The target is thioredoxin from Latilactobacillus.

Target sequence: MIQTVTEQNIASFVQTQPLVILDFWADWCAPCRIMTPMITELHEQLADQFGLGTVDVEDQAALAEQYAIQSVPTLLIFKNGQATEKVTGAFPKEKLKRYLDKKIAEM

Starting nanobody, numbered sequentially along its chain: QLQLVESGGGLVQAGGSLRLSCTASGSYTSMGWFRQGPGKEREFVAVILVEDDRTYYVDSVKGRFTISRDNAKNTLYLQMNSLKSEDTAVYYCAAQSPSYYIIAYWGKGTRVTVSS

Predicted complex (target, then binder):
Amino acid sequence: MIQTVTEQNIASFVQTQPLVILDFWADWCAPCRIMTPMITELHEQLADQFGLGTVDVEDQAALAEQYAIQSVPTLLIFKNGQATEKVTGAFPKEKLKRYLDKKIAEM
Amino acid sequence: QLQLVESGGGLVQAGGSLRLSCTASGSYTSMGWFRQGPGKEREFVAVILVEDDRTYYVDSVKGRFTISRDNAKNTLYLQMNSLKSEDTAVYYCAAQSPSYYIIAYWGKGTRVTVSS
């Protein structure tokens, strides 16, 4: 399940699974038009092995500021409810899948 | 302030070609092409990834449009071939600047009109 994440639901959402990934994006962000569908597809293929949330930085400026998101696209990784790393930029699907498999294995 | 200047638009017959340019006045972290047709929402057209020059296109232009860049001139290009009437739009480049805040910059746009 893919969650639209806001200031109001982020605290509970990042607790719903051991691994949760937040995709920070904006409508004007050309690389986001590639990355968001890509991570959505990989989430479906990996059968709920991580939670996926999307954060529209135009609606959620406070969340972007709180986690020091300085450009989009950015993936923010939560392990057991705690933010652990950020990955900025758009990547080939194969590289993104290897990264996700690694994060899943680290759990 | 980052400034973006598009150029290269014009009136062209279906099947023709145009090359658009977008020159940035300063540093940016990403830049890509969008367009807005009459009565339509602005849509993504193409992006070139800074890390490895990989390109991505919306399906409707794939095989007809080619995005490229010249880093020495701080310029992004869009070569548009086999133009169709549905390509009629104002074409915009959009960029992020390197800053503490996420701020989008847009050019004023360049109009492309494809006549049948």

All structures and binding effects here are model predictions, and experiments might show otherwise.

## Variant 1: R54L

Q: Binder R54 rests against target P92. Would R54L give us a better predicted binder?

A: Yes, and we keep it. Leucine also meets P92, and probably suits the nonpolar proline ring better than a long, charged side chain does.

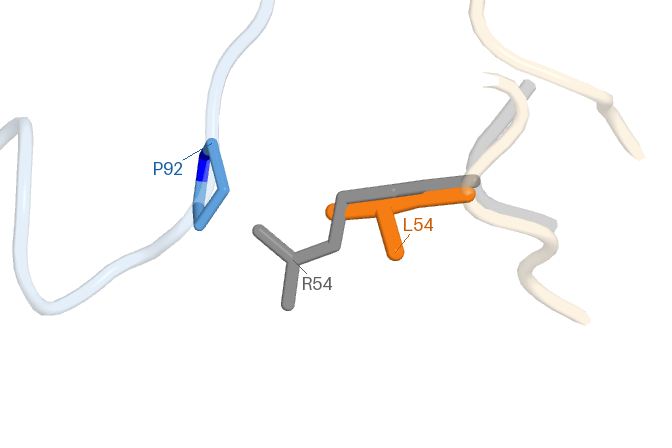
R54L beside target P92, with the old side chain gray, the new one orange and the target's residues blue. Only one of the repeated predictions is pictured each time, with dashes for its possible hydrogen bonds; the text follows the consensus of the predictions, so the two can differ.

## Variant 2: Y100G

Q: Binder Y100 only grazes target Q70. Is Y100G predicted to bind more strongly than the best design so far?

A: Yes, so it carries forward. Glycine is just as marginal to Q70, and the contacts do not explain the gain.

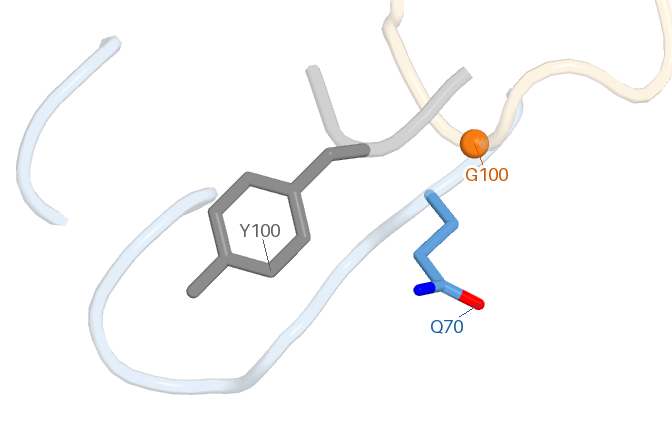
Y100G beside target Q70.

## Variant 3: Q96L

Q: Binder Q96 touches target W28 and V72 and hydrogen-bonds to the V72 backbone. Does Q96L favor or disfavor complex formation?

A: It is predicted to disfavor it strongly, so glutamine stays. No reliable pose emerges. Leucine's side chain cannot make that hydrogen bond, which is probably part of the cost.

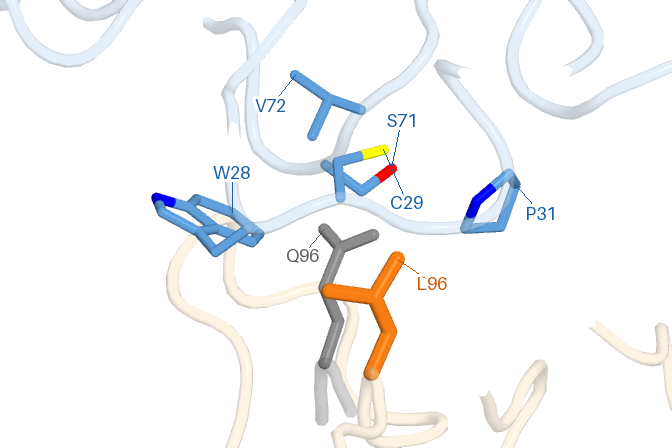
Q96L with target W28, S71 and V72.

## Variant 4: I102E

Q: Binder I102 nestles among target W28, V57, I69, Q70 and V72. Any binding benefit from I102E?

A: None. It is a large predicted liability, and we drop it. The binder's placement becomes uncertain, plausibly because burying a charge in this mostly hydrophobic patch is costly.

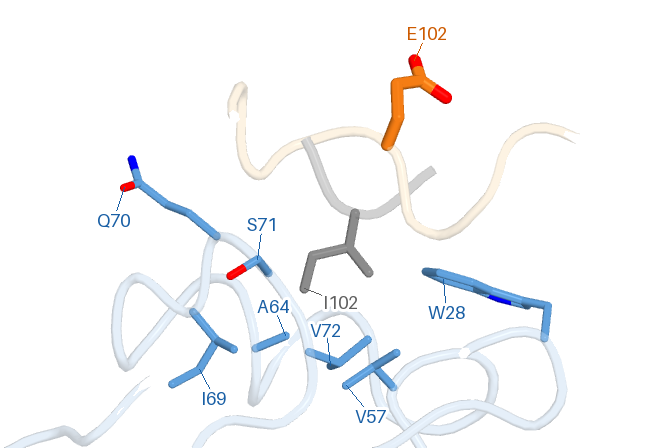
I102E laid onto the earlier design's pose, among target W28, V57, I69, Q70 and V72.

## Variant 5: A104S

Q: Binder A104 lies against target W28. Would ordering A104S give us a better binder than we have now?

A: No, a far worse one is predicted, with no dependable pose. Serine's hydroxyl may be poorly accommodated against the tryptophan ring, so we keep alanine.

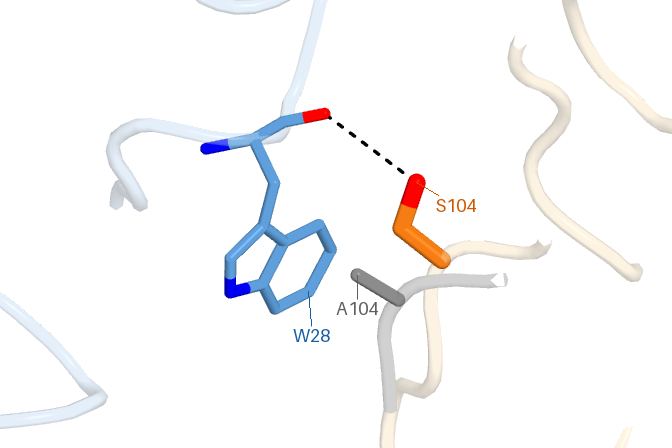
A104S beside target W28.

## Variant 6: I103K

Q: Binder I103 only brushes target W28. Is I103K a stronger binder than the best design so far?

A: Yes, it is predicted to be stronger, and it joins R54L/Y100G. Lysine also just brushes W28, while binder I102 loses contact with target V72. Neither observation explains the gain, though lysine may suit a partly exposed position.

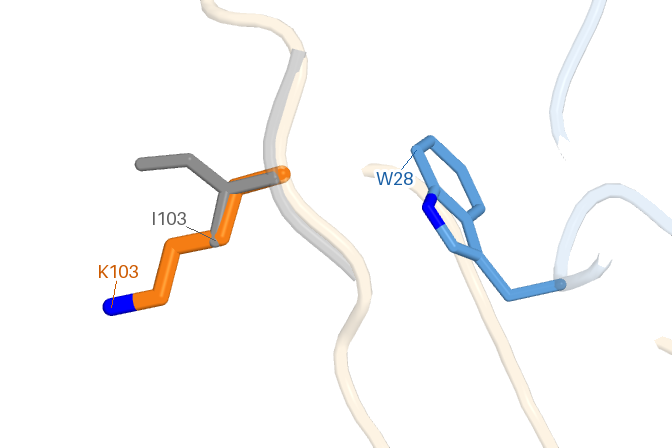
I103K beside target W28.

## Variant 7: G32L

Q: Binder G32 makes faint contact with target A30. Is complex formation favored or disfavored by G32L?

A: Heavily disfavored in the prediction, so glycine remains. The model settles on no clear pose, perhaps because there is no room for a bulky side chain here.

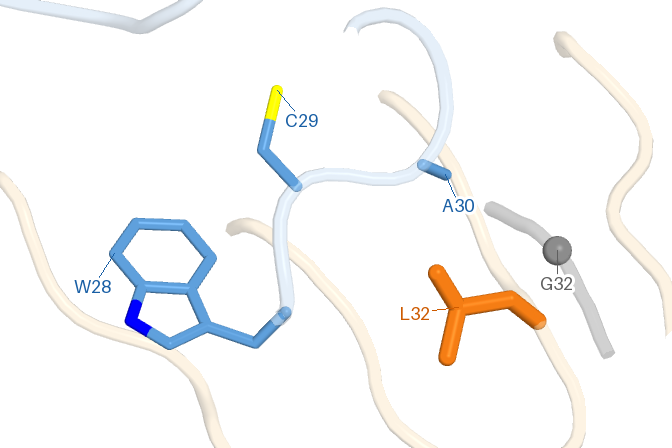
G32L near target W28, C29 and A30.

## Variant 8: Y56L

Q: Binder Y56 leans on target I34. Does Y56L bring any binding benefit?

A: No, we reject it as a major predicted loss. Leucine touches target R33 and I34, and binder L49 gains target P31 and I34. However, binder F44 loses target I34 and binder L54 loses target P92. The tyrosine may help keep these neighbors seated.

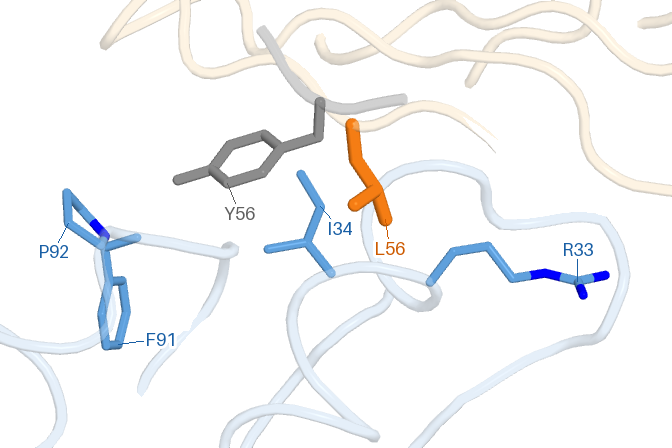
Y56L with target R33, I34, F91 and P92.

## Variant 9: A104M

Q: Binder A104 sits against target W28. Would A104M get us a better binder?

A: No, its predicted binding is far worse, and its pose is unreliable. Methionine is probably too large. Together with serine's result, this suggests that the position needs to be both small and nonpolar, like the alanine we retain.

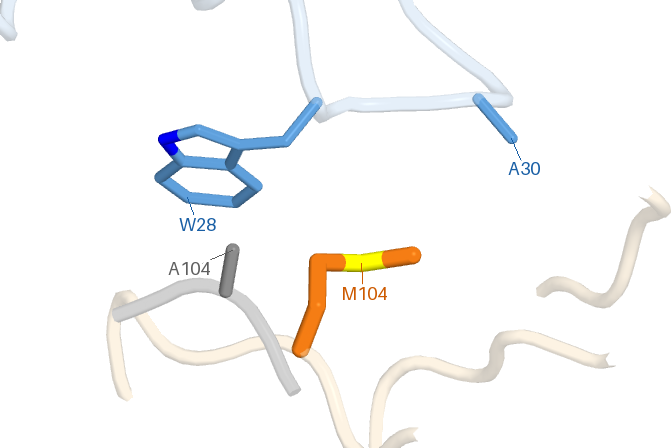
A104M near target W28 and A30.

## Variant 10: K103Y

Q: Binder K103 has only glancing contact with target W28. Should we expect K103Y to bind more strongly than the best design so far?

A: No, we expect much weaker binding, so lysine stays. There is no trustworthy pose to inspect, but a broad aromatic ring may not fit where isoleucine and lysine do.

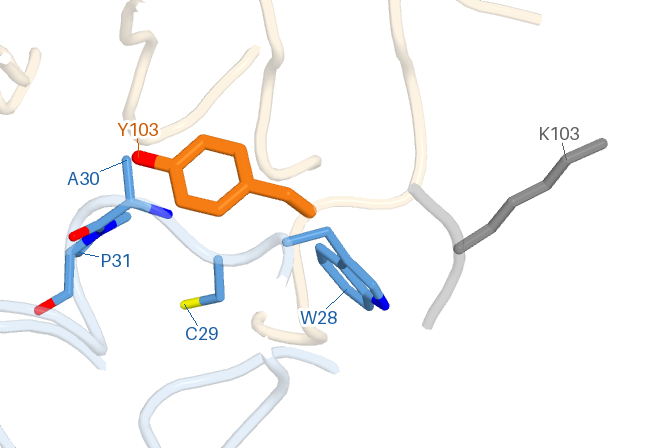
K103Y laid onto the earlier design's pose, near target W28, C29, A30 and P31.

## Variant 11: A94D

Q: Binder A94 scarcely reaches target W28. Does A94D favor or disfavor the complex?

A: Neither. Predicted binding is about the same, and we keep alanine. Aspartate grazes target W28 and A30, while binder Q96 loses its packing against target V72. Position 94 may be too loosely involved for the charge to matter much.

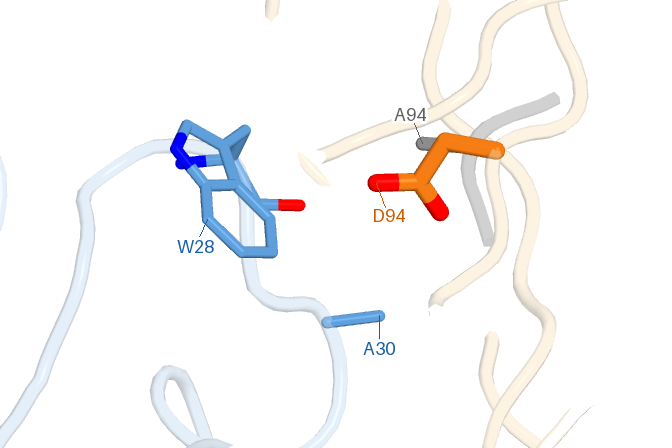
A94D near target W28 and A30.

## Variant 12: Q96F

Q: Binder Q96 contacts target W28 and V72, with a hydrogen bond to the V72 backbone. Any benefit from Q96F?

A: None, and the large predicted penalty rules it out. Phenylalanine lies against target W28, C29, A30 and P31, without the hydrogen bond. Target I34 trades binder F44 for L49, and binder D52 gains target P92. The new packing apparently cannot replace glutamine's fit at V72.

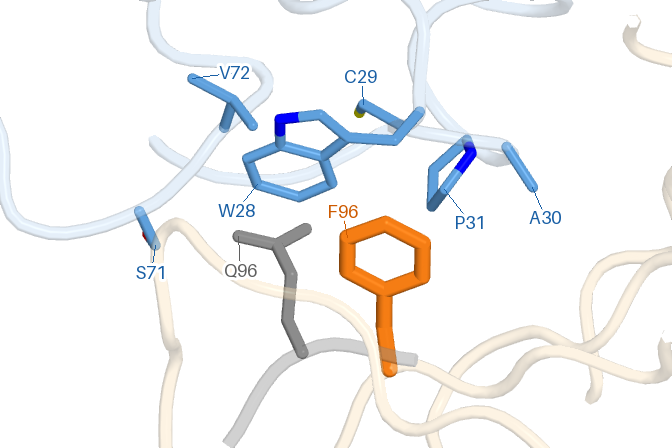
Q96F with target W28, C29, A30, P31 and V72.

## Variant 13: D52I

Q: Binder D52 just skims target P92. Would ordering D52I give us a better binder?

A: No, a worse one is predicted, so aspartate stays. Isoleucine meets target A90, F91 and P92, and binder L49 gains target P31 and I34. Yet binder F44 loses target I34 and binder L54 loses target P92, as with Y56L. The added contact may shift the binder out of a better arrangement.

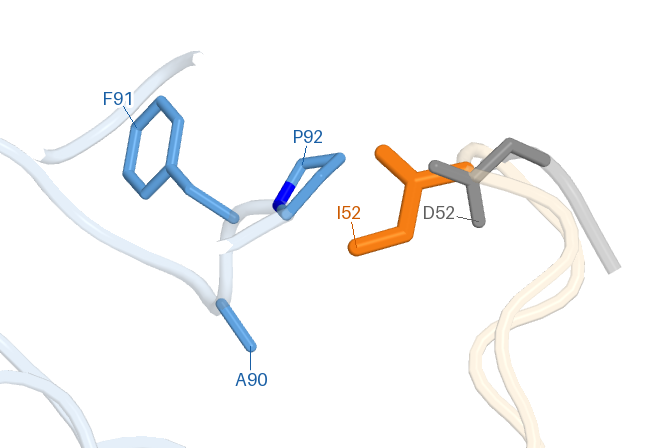
D52I beside target A90, F91 and P92.

## Variant 14: Q96N

Q: Binder Q96 combines packing against target W28 and V72 with its bond to the V72 backbone. Is Q96N stronger than the best design so far?

A: No, it is computed to be far weaker, and we set it aside. Asparagine keeps the hydrogen bond but loses the packing. It is one methylene shorter, which suggests that reach matters as well as the amide.

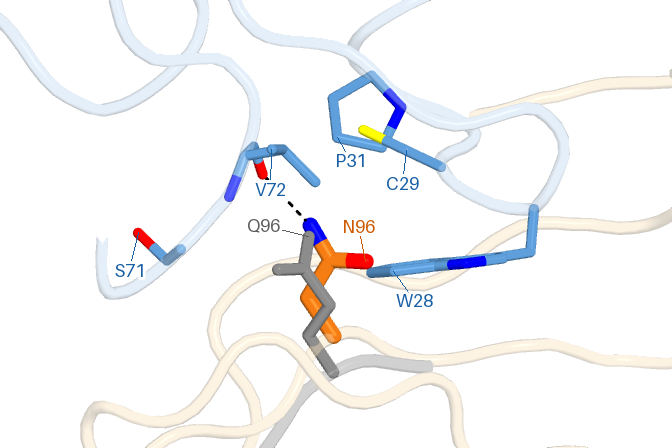
Q96N with target W28, S71 and V72.

## Variant 15: Q96E

Q: Binder Q96 spans target W28 and V72, hydrogen-bonding to the latter's backbone. Is complex formation favored or disfavored by Q96E?

A: Disfavored in the model, though less severely than by leucine, phenylalanine or asparagine. Glutamate keeps the hydrogen bond and W28, and packs against target S71 instead of V72. Its matching length probably limits the damage, while its charge may be costly to bury. Glutamine stays.

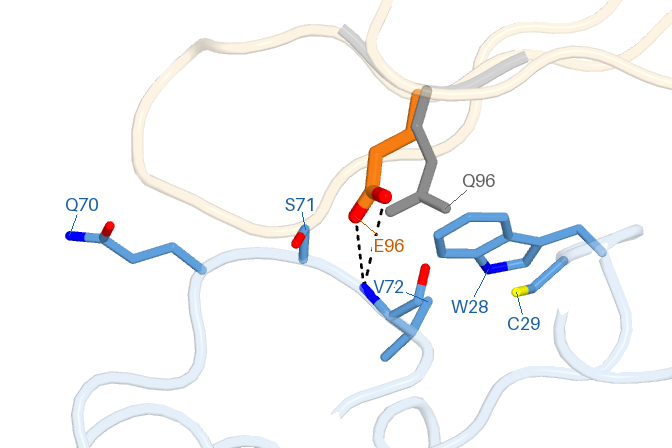
Q96E with target W28, S71 and V72.

## Variant 16: M31I

Q: Binder M31 has no consistent contact with the target. Any binding benefit from M31I?

A: Yes, a predicted benefit, and we adopt it. Isoleucine makes no lasting contact either, so any explanation is tentative. It might steady the binder's own loop.

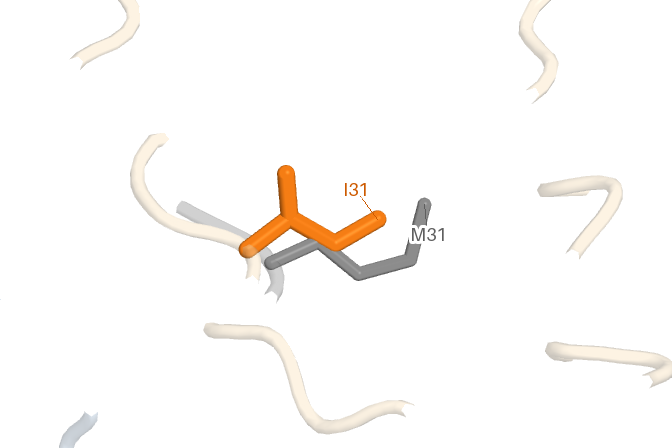
M31I, with no target residue close enough to draw.

## Variant 17: Y101S

Q: Binder Y101 lightly touches target Q70. Would Y101S give us a better binder than we have now?

A: No, a roughly equivalent one is predicted, and tyrosine stays. Serine touches Q70 just as lightly, suggesting that the ring contributes little here.

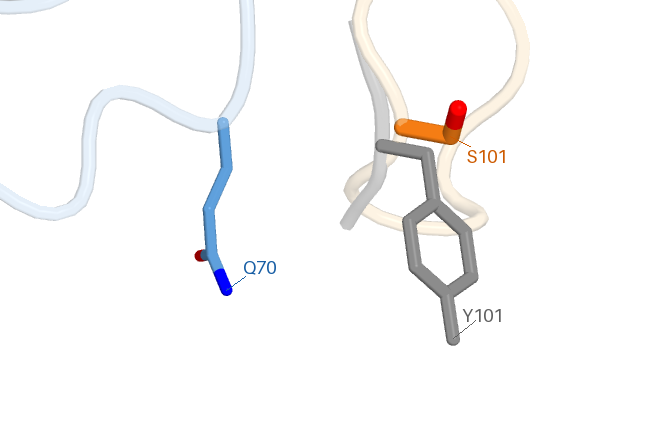
Y101S beside target Q70.

## What this target wants

The best design overall carries M31I/R54L/Y100G/I103K and is predicted to bind far better than the start, with a confidently modelled interface.

Its sequence: QLQLVESGGGLVQAGGSLRLSCTASGSYTSIGWFRQGPGKEREFVAVILVEDDLTYYVDSVKGRFTISRDNAKNTLYLQMNSLKSEDTAVYYCAAQSPSGYIKAYWGKGTRVTVSS

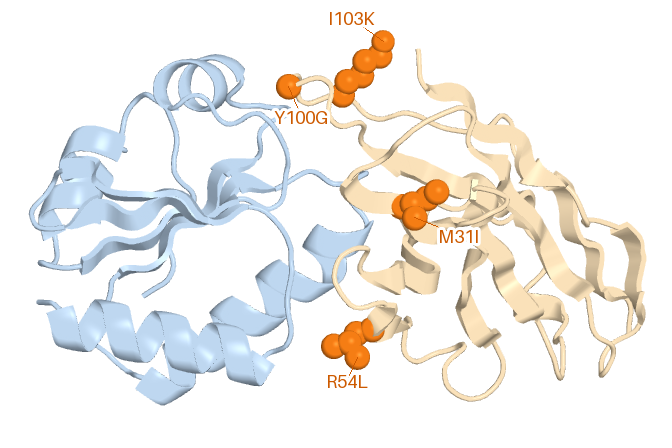
The final complex, with the target pale blue, the binder pale orange and side chains that differ from the start as orange spheres.

The predictions favor a closely fitted, largely nonpolar surface around target W28, supplied by binder F34, I102, A104 and W106. Position 102 is best left hydrophobic, and 104 small and nonpolar. Beside them, binder position 96 favors glutamine, which is neutral and long enough to pack while hydrogen-bonding to the target V72 backbone.

Further along, binder F44, V47 and Y56 cover target I34, with tyrosine preferred over leucine at 56. Binder L54 suits target P92 better than arginine does. At binder positions with little or no contact, the predictions favor I31, G100 and K103, for reasons the contacts leave open.

They argue against negative charge at binder positions 96 and 102, bulk at 32 and 104, tyrosine at 103, and new packing that costs established contacts, as with isoleucine at 52.